Editing a Minibinder Against a DUF3800 Protein

A tryptophan on a beta strand marks one side of the binding site on this target, a DUF3800 domain-containing protein from Kordiimonadales. The site also takes in a largely hydrophobic strand and a helix that mixes nonpolar and acidic side chains. All structures and effects described here were predicted by a structural model and, though plausible, have not been verified by measurement.

Target sequence: MKLAYLGEAKTGGEPWAVAVLVIADPDRHWPAVDKAFVQIRKAHLMPKDRATCTFNPKEIFHGSGTFARDRYEFETRLALLEALTSLPTALGLKLFVAAVPAENCTQEDARTLVLEAYETEEAVALVTDTESSLKASPIGPPLMADRATSPLLQLADIVAFIAKRAAAEKEDTMELYERLLPAFA

Starting binder, 65 residues: MGEHFLFHLGKNFDEFREIVEAIEADPELMEEYDITPEQFRRMKRVLPKALEIVERVEREERERQ

The two are predicted to dock like this:
Amino acid sequence: MKLAYLGEAKTGGEPWAVAVLVIADPDRHWPAVDKAFVQIRKAHLMPKDRATCTFNPKEIFHGSGTFARDRYEFETRLALLEALTSLPTALGLKLFVAAVPAENCTQEDARTLVLEAYETEEAVALVTDTESSLKASPIGPPLMADRATSPLLQLADIVAFIAKRAAAEKEDTMELYERLLPAFA
Amino acid sequence: MGEHFLFHLGKNFDEFREIVEAIEADPELMEEYDITPEQFRRMKRVLPKALEIVERVEREERERQ
Repeated sequence: MKLAYLGEAKTGGEPWAVAVLVIADPDRHWPAVDKAFVQIRKAHLMPKDRATCTFNPKEIFHGSGTFARDRYEFETRLALLEALTSLPTALGLKLFVAAVPAENCTQEDARTLVLEAYETEEAVALVTDTESSLKASPIGPPLMADRATSPLLQLADIVAFIAKRAAAEKEDTMELYERLLPAFA
Repeated sequence: MGEHFLFHLGKNFDEFREIVEAIEADPELMEEYDITPEQFRRMKRVLPKALEIVERVEREERERQ
């Protein structure tokens, strides 16, 4: 049984709105991703941050919240993002992505396209933590999950952030996007 | 365009449509475009919905005039 984990990247003033699905078997992939997250926290975070850190890609990249610039230099934050973006390929996760122009399209348009691309695949439900995703989905009834306790939702957000930057042709994260390419369907 | 163009509506929509139409006419082009049969099925499935979005955008632009 597989689930589709929805990640979305929407920022005002940005040229692209992006939606991502991470397709995972929770029995097989959840323990693997969770273990990898524990190891990544140990390798990159100060001990005081390891126990409850939620990986928010905007906070990591821009240096805010837990990842404030006075505690984590950009090179450390980028190495963290690199480790996280290497996981889909390393663990055999399948990814779907859709990007629409933010000028005249909505996040819902991106979500509609990525769900349409996936409709005939194996997942039996959509997993999300946002109220805008509570409407019935073509995959099945949406399941609400807490991002803080869902490594797969956090990973979906990370992929969406990197894909949005790649769509905008941002050089400093393009190599990270390239690490995802083998995992895209 | 990169290998991720498959779902970049608005940047590559005309190319996306043309690729789907070309492969429908000549399935051997799938290999030339480096597109698997599974990917092509998804492109064909997405195309009508993408057209609906483009038509909505164009209609809204005309009404803005």

The binder met the target mainly through its first strand, the adjoining loop and its third helix. Each round edited the best binder so far, called the template.

Round 1 applied Q39L+R42W+V46H to the third helix. Binder Q39 and R42 had hydrogen-bonded to the backbone of target A185, R42 had also touched target F96 and paired with E121, and V46 had rested on target E116 and A117. Predicted affinity fell sharply. No reliable pose emerged, and either lost polar contacts or added bulk could have been responsible.

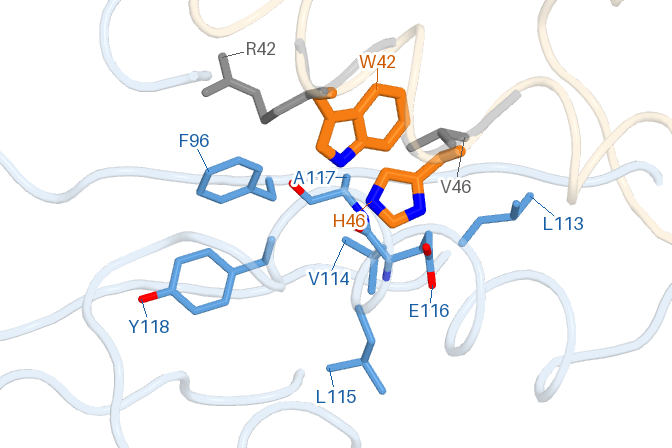
R42W and V46H laid onto the template's pose near target F96, E116 and A117, with old side chains gray, new ones orange and target residues blue. Dashes in these pictures mark polar contacts in a single prediction; the text goes by what most predictions agree on, which may be fewer bonds.

Round 2 tried I53V, where the binder's isoleucine lay against target D109 and L113. The predicted effect was negative, and the binder's placement became uncertain. Valine, one carbon smaller, may have filled that space less well.

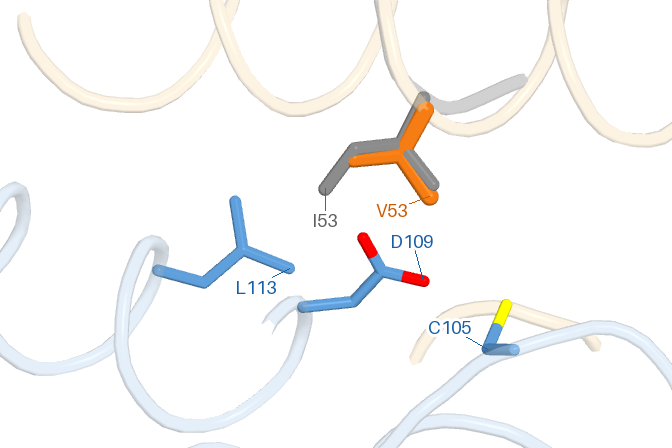
I53V beside target C105, D109 and L113.

Round 3 combined R42M+V46M+R56L, revisiting two helix positions and replacing an arginine that formed a salt bridge with target D109. The variant was expected to be a much weaker binder. Its contacts could not be assigned; removing two positive charges opposite an acidic surface was a plausible cause, though no edit was isolated.

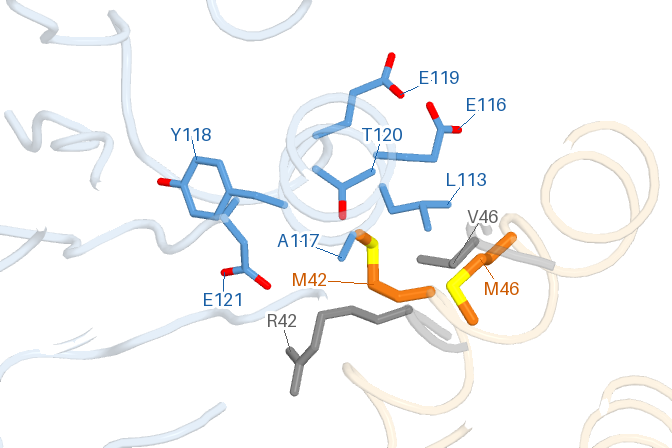
R42M and V46M laid onto the template's pose near target E116, A117 and E121.

In round 4, K11E reversed the charge of a loop lysine that touched target W16 and paired with E169. Predicted affinity was essentially unchanged, and the template was retained. The glutamate found no lasting partner, suggesting that the lysine's contacts had contributed little.

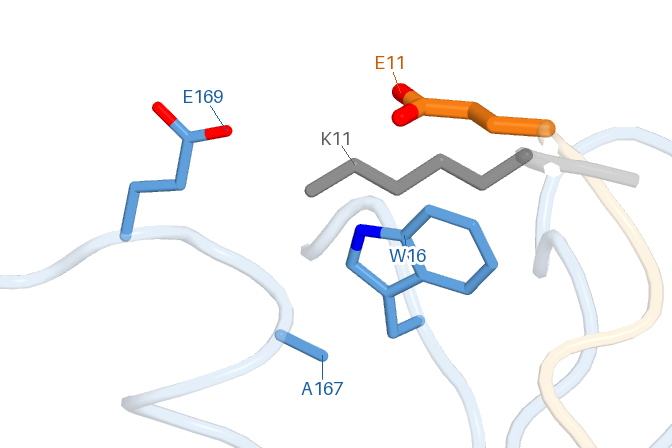
K11E with target W16, A167 and E169.

Round 5 made L9I at a loop leucine lying against target L113. The predicted effect was neutral, and the edit was not kept. Isoleucine only grazed target A99 and L113, while binder R42 lost contact with target A117, changes that apparently cost little.

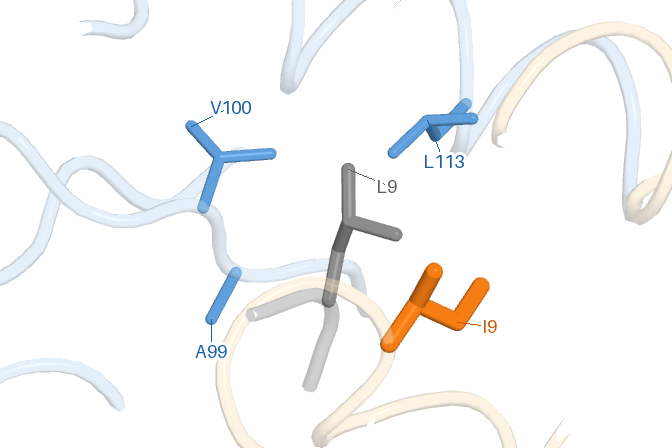
L9I near target A99, V100 and L113.

Round 6 tested R56Y, exchanging the partner of target D109 for an aromatic residue. This was predicted to weaken binding greatly. No dependable pose was found, but tyrosine's inability to form the salt bridge offered a likely reason.

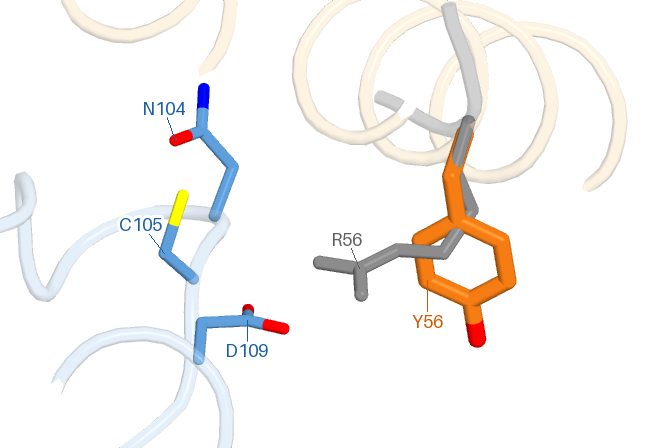
R56Y laid onto the template's pose beside target N104, C105 and D109.

Round 7 introduced E3D+R42K+V46A. Binder E3, in a loop, had only brushed target L181, while R42 and V46 sat together against target A117 and its neighbors. Predicted affinity fell, and the pose was unresolved. Since every charge was preserved, the shorter side chains or the loss of arginine's hydrogen-bonding geometry may have mattered.

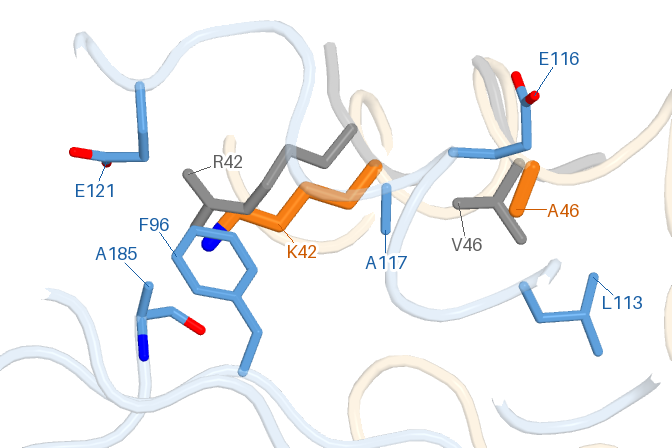
R42K and V46A among target F96, E116, A117, E121 and A185.

In round 8, R56M placed a long, flexible side chain where arginine had paired with target D109. The edit was expected to reduce affinity severely. The new contacts were uncertain, but together with R56Y the result suggested that this position needed arginine's charged tip, not merely a large side chain.

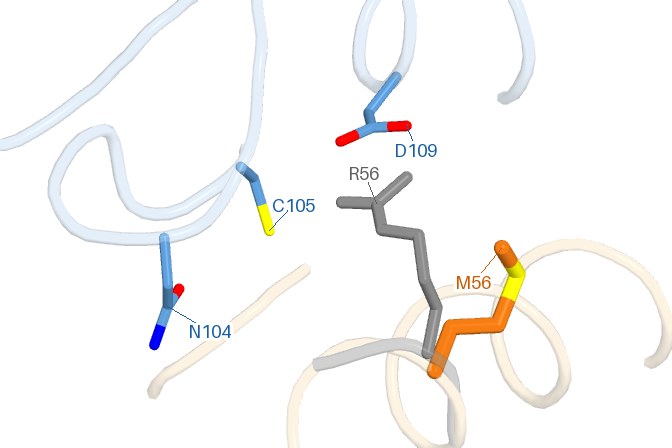
R56M laid onto the template's pose near target N104, C105 and D109.

Round 9 tried G10Y at a loop glycine that scarcely reached target P101. Predicted affinity held steady, so glycine stayed. The tyrosine settled against target A98, A99 and L113, and the contacts did not explain why this brought no gain.

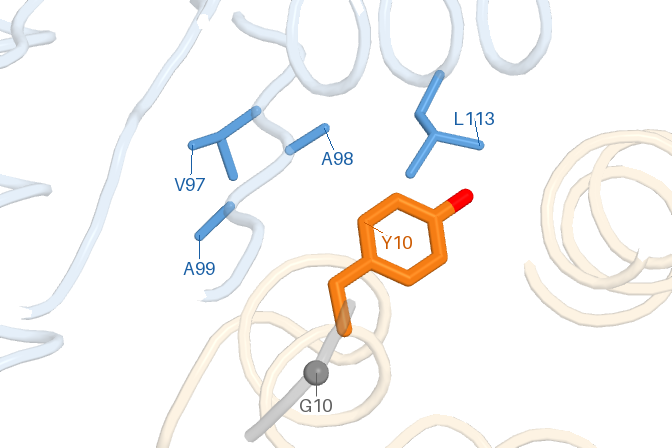
G10Y with target A98, A99 and L113, the old binder laid onto the new pose.

Round 10 applied F7I+L9Y+R45Y. Binder F7, on the strand, had touched target V97, and L9 had touched target L113. On the helix, R45 had hydrogen-bonded to target T120 and the backbone of E116 and A117. The set was predicted to weaken binding and gave no trustworthy pose. Losing the arginine's hydrogen bonds may have contributed, but the three effects could not be separated.

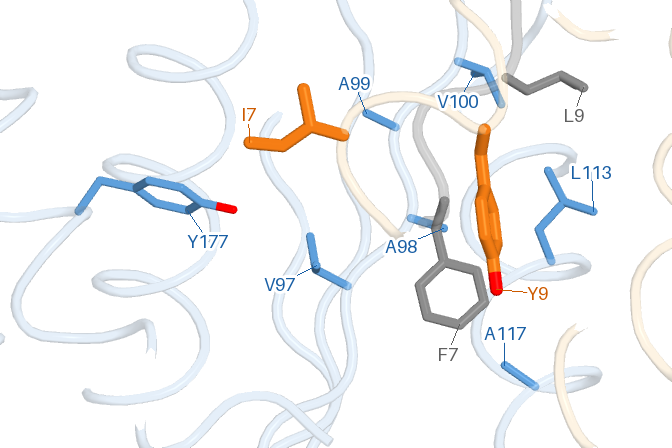
F7I and L9Y laid onto the template's pose near target V97, A99 and L113.

Round 11 returned to the isoleucine facing target D109 and L113 with I53L. Predicted affinity dropped, and the binder could not be placed with confidence. Leucine matches isoleucine in size and valine matches its branching, so the position seemed to need both features.

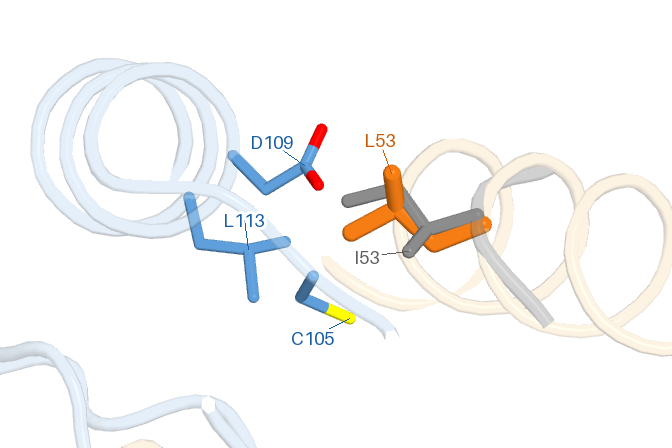
I53L beside target C105, D109 and L113.

Round 12 made V57N one helical turn further on, where valine leaned on target N104. Predicted affinity rose, and this variant became the template. The asparagine kept that contact and added a hydrogen bond to N104, while binder L6 gained contact with target V97. An amide probably suited this polar neighbor better than a hydrocarbon did.

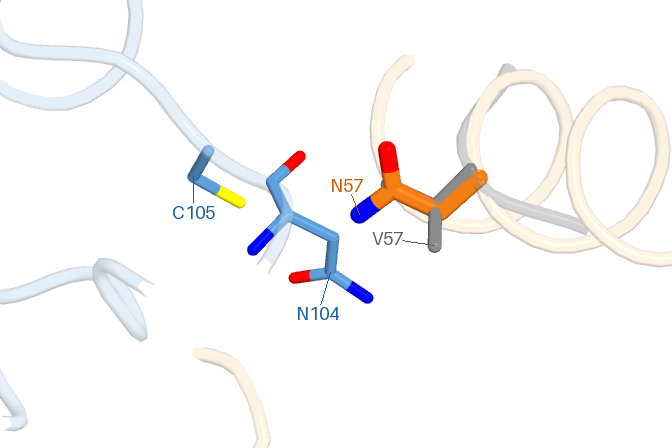
V57N with target N104 and C105.

Round 13 tested H8N, at a strand histidine nestled against target W16, A99 and A167. No appreciable change in affinity was predicted, and the template stood. The asparagine made no consistent contact. Binder F7 and L9 lost their backbone hydrogen bonds to target A99, and L9 left target V100, losses perhaps offset by a new bond from binder N57 to the backbone of target N104.

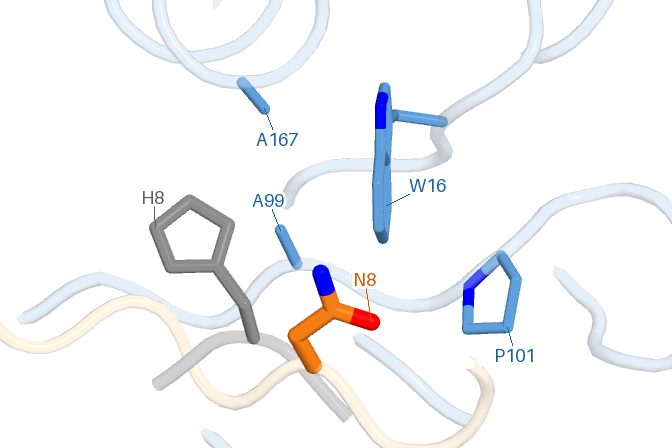
H8N near target W16, A99 and A167.

Round 14 combined M1H+L6A+H8N. Binder M1 had no stable partner, L6 lay on target V97, and H8 again started against target W16, A99 and A167. The combination was expected to enhance affinity, and all three edits joined the template. H1 stayed free, A6 only skimmed target V97, and N8 now rested on target W16 and A99. Because H8N alone had been neutral, the gain presumably involved at least one other edit, though these contacts did not explain it.

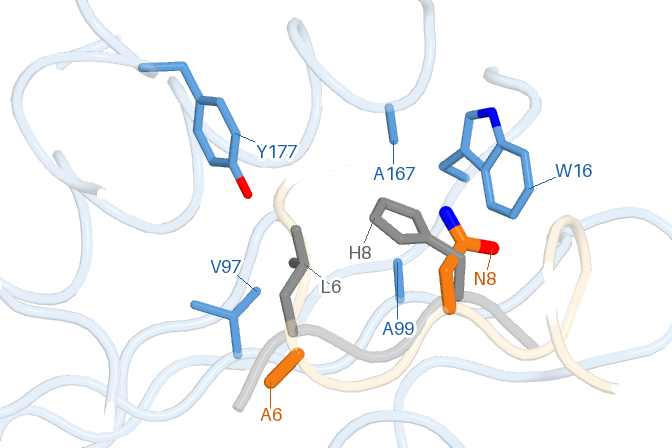
H8N and L6A with target W16, V97, A99 and A167.

Round 15 introduced L9I+R41Q+I53V. In this template, binder L9 shared a backbone hydrogen bond with target A99 and touched V100 and P101. On the helix, R41 formed a salt bridge with target E119, and I53 still met target D109 and L113. The predicted effect was strongly negative, with no credible pose. I53V had already been unfavorable alone, and removing the salt bridge may have compounded it.

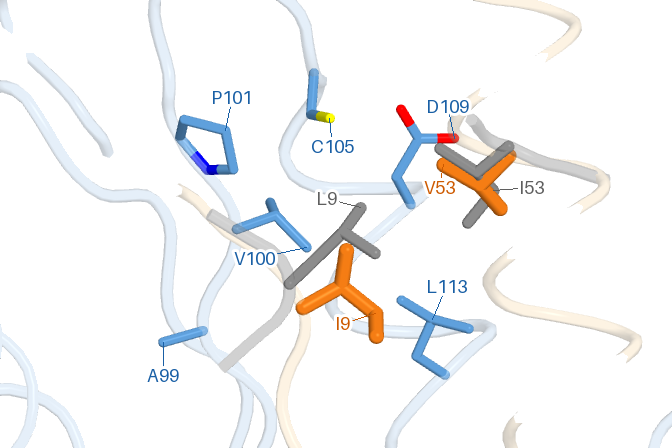
L9I and I53V near target A99, V100, P101, D109 and L113.

Round 16 made H4N in the loop before the strand, where histidine had only glancing contact with target Y177, L181 and F184. The edit was predicted to strengthen binding greatly and was kept. Asparagine hydrogen-bonded to the backbone of target L95 and fitted against L95 and L181, while binder K49 gained contact with target E116. The compact amide probably helped anchor the start of the binder's strand.

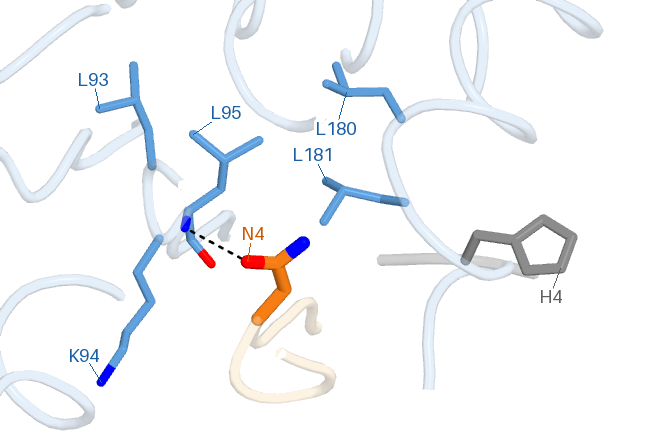
H4N with target K94, L95 and L181, the old binder laid onto the new pose.

The best design overall carried M1H+H4N+L6A+H8N+V57N. Its interface was modelled with confidence, and it was expected to be a far stronger binder than the starting design.

Final binder: HGENFAFNLGKNFDEFREIVEAIEADPELMEEYDITPEQFRRMKRVLPKALEIVERNEREERERQ

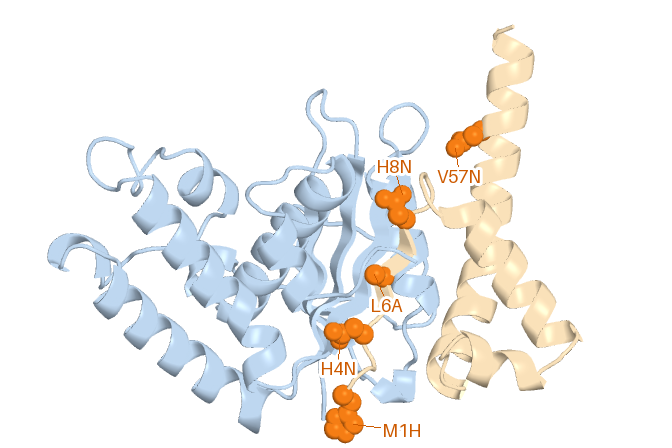
The whole final complex, with the target pale blue, the binder pale orange and side chains that differ from the start as orange spheres.

The predictions favored a binder whose F5, F7 and L9 paired backbone to backbone with target L95, V97 and A99, their hydrophobic side chains covering target F96, V100, L113 and A117. They favored small hydrogen-bonding amides at binder position 4, beside the backbone of target L95, and at position 57, beside target N104, although the final model showed only packing there. Along the helix, they preferred isoleucine at 53 against target L113 and arginine at 56 opposite target D109. Arginines at 41, 42 and 45, which finally paired with target E119 and E122, also seemed worth keeping, as did V46, though these were changed only in combinations. Single edits at binder positions 8 to 11 made little predicted difference. The changes to avoid were reshaping I53 and removing positive charge from the helix face that met the target's acidic residues.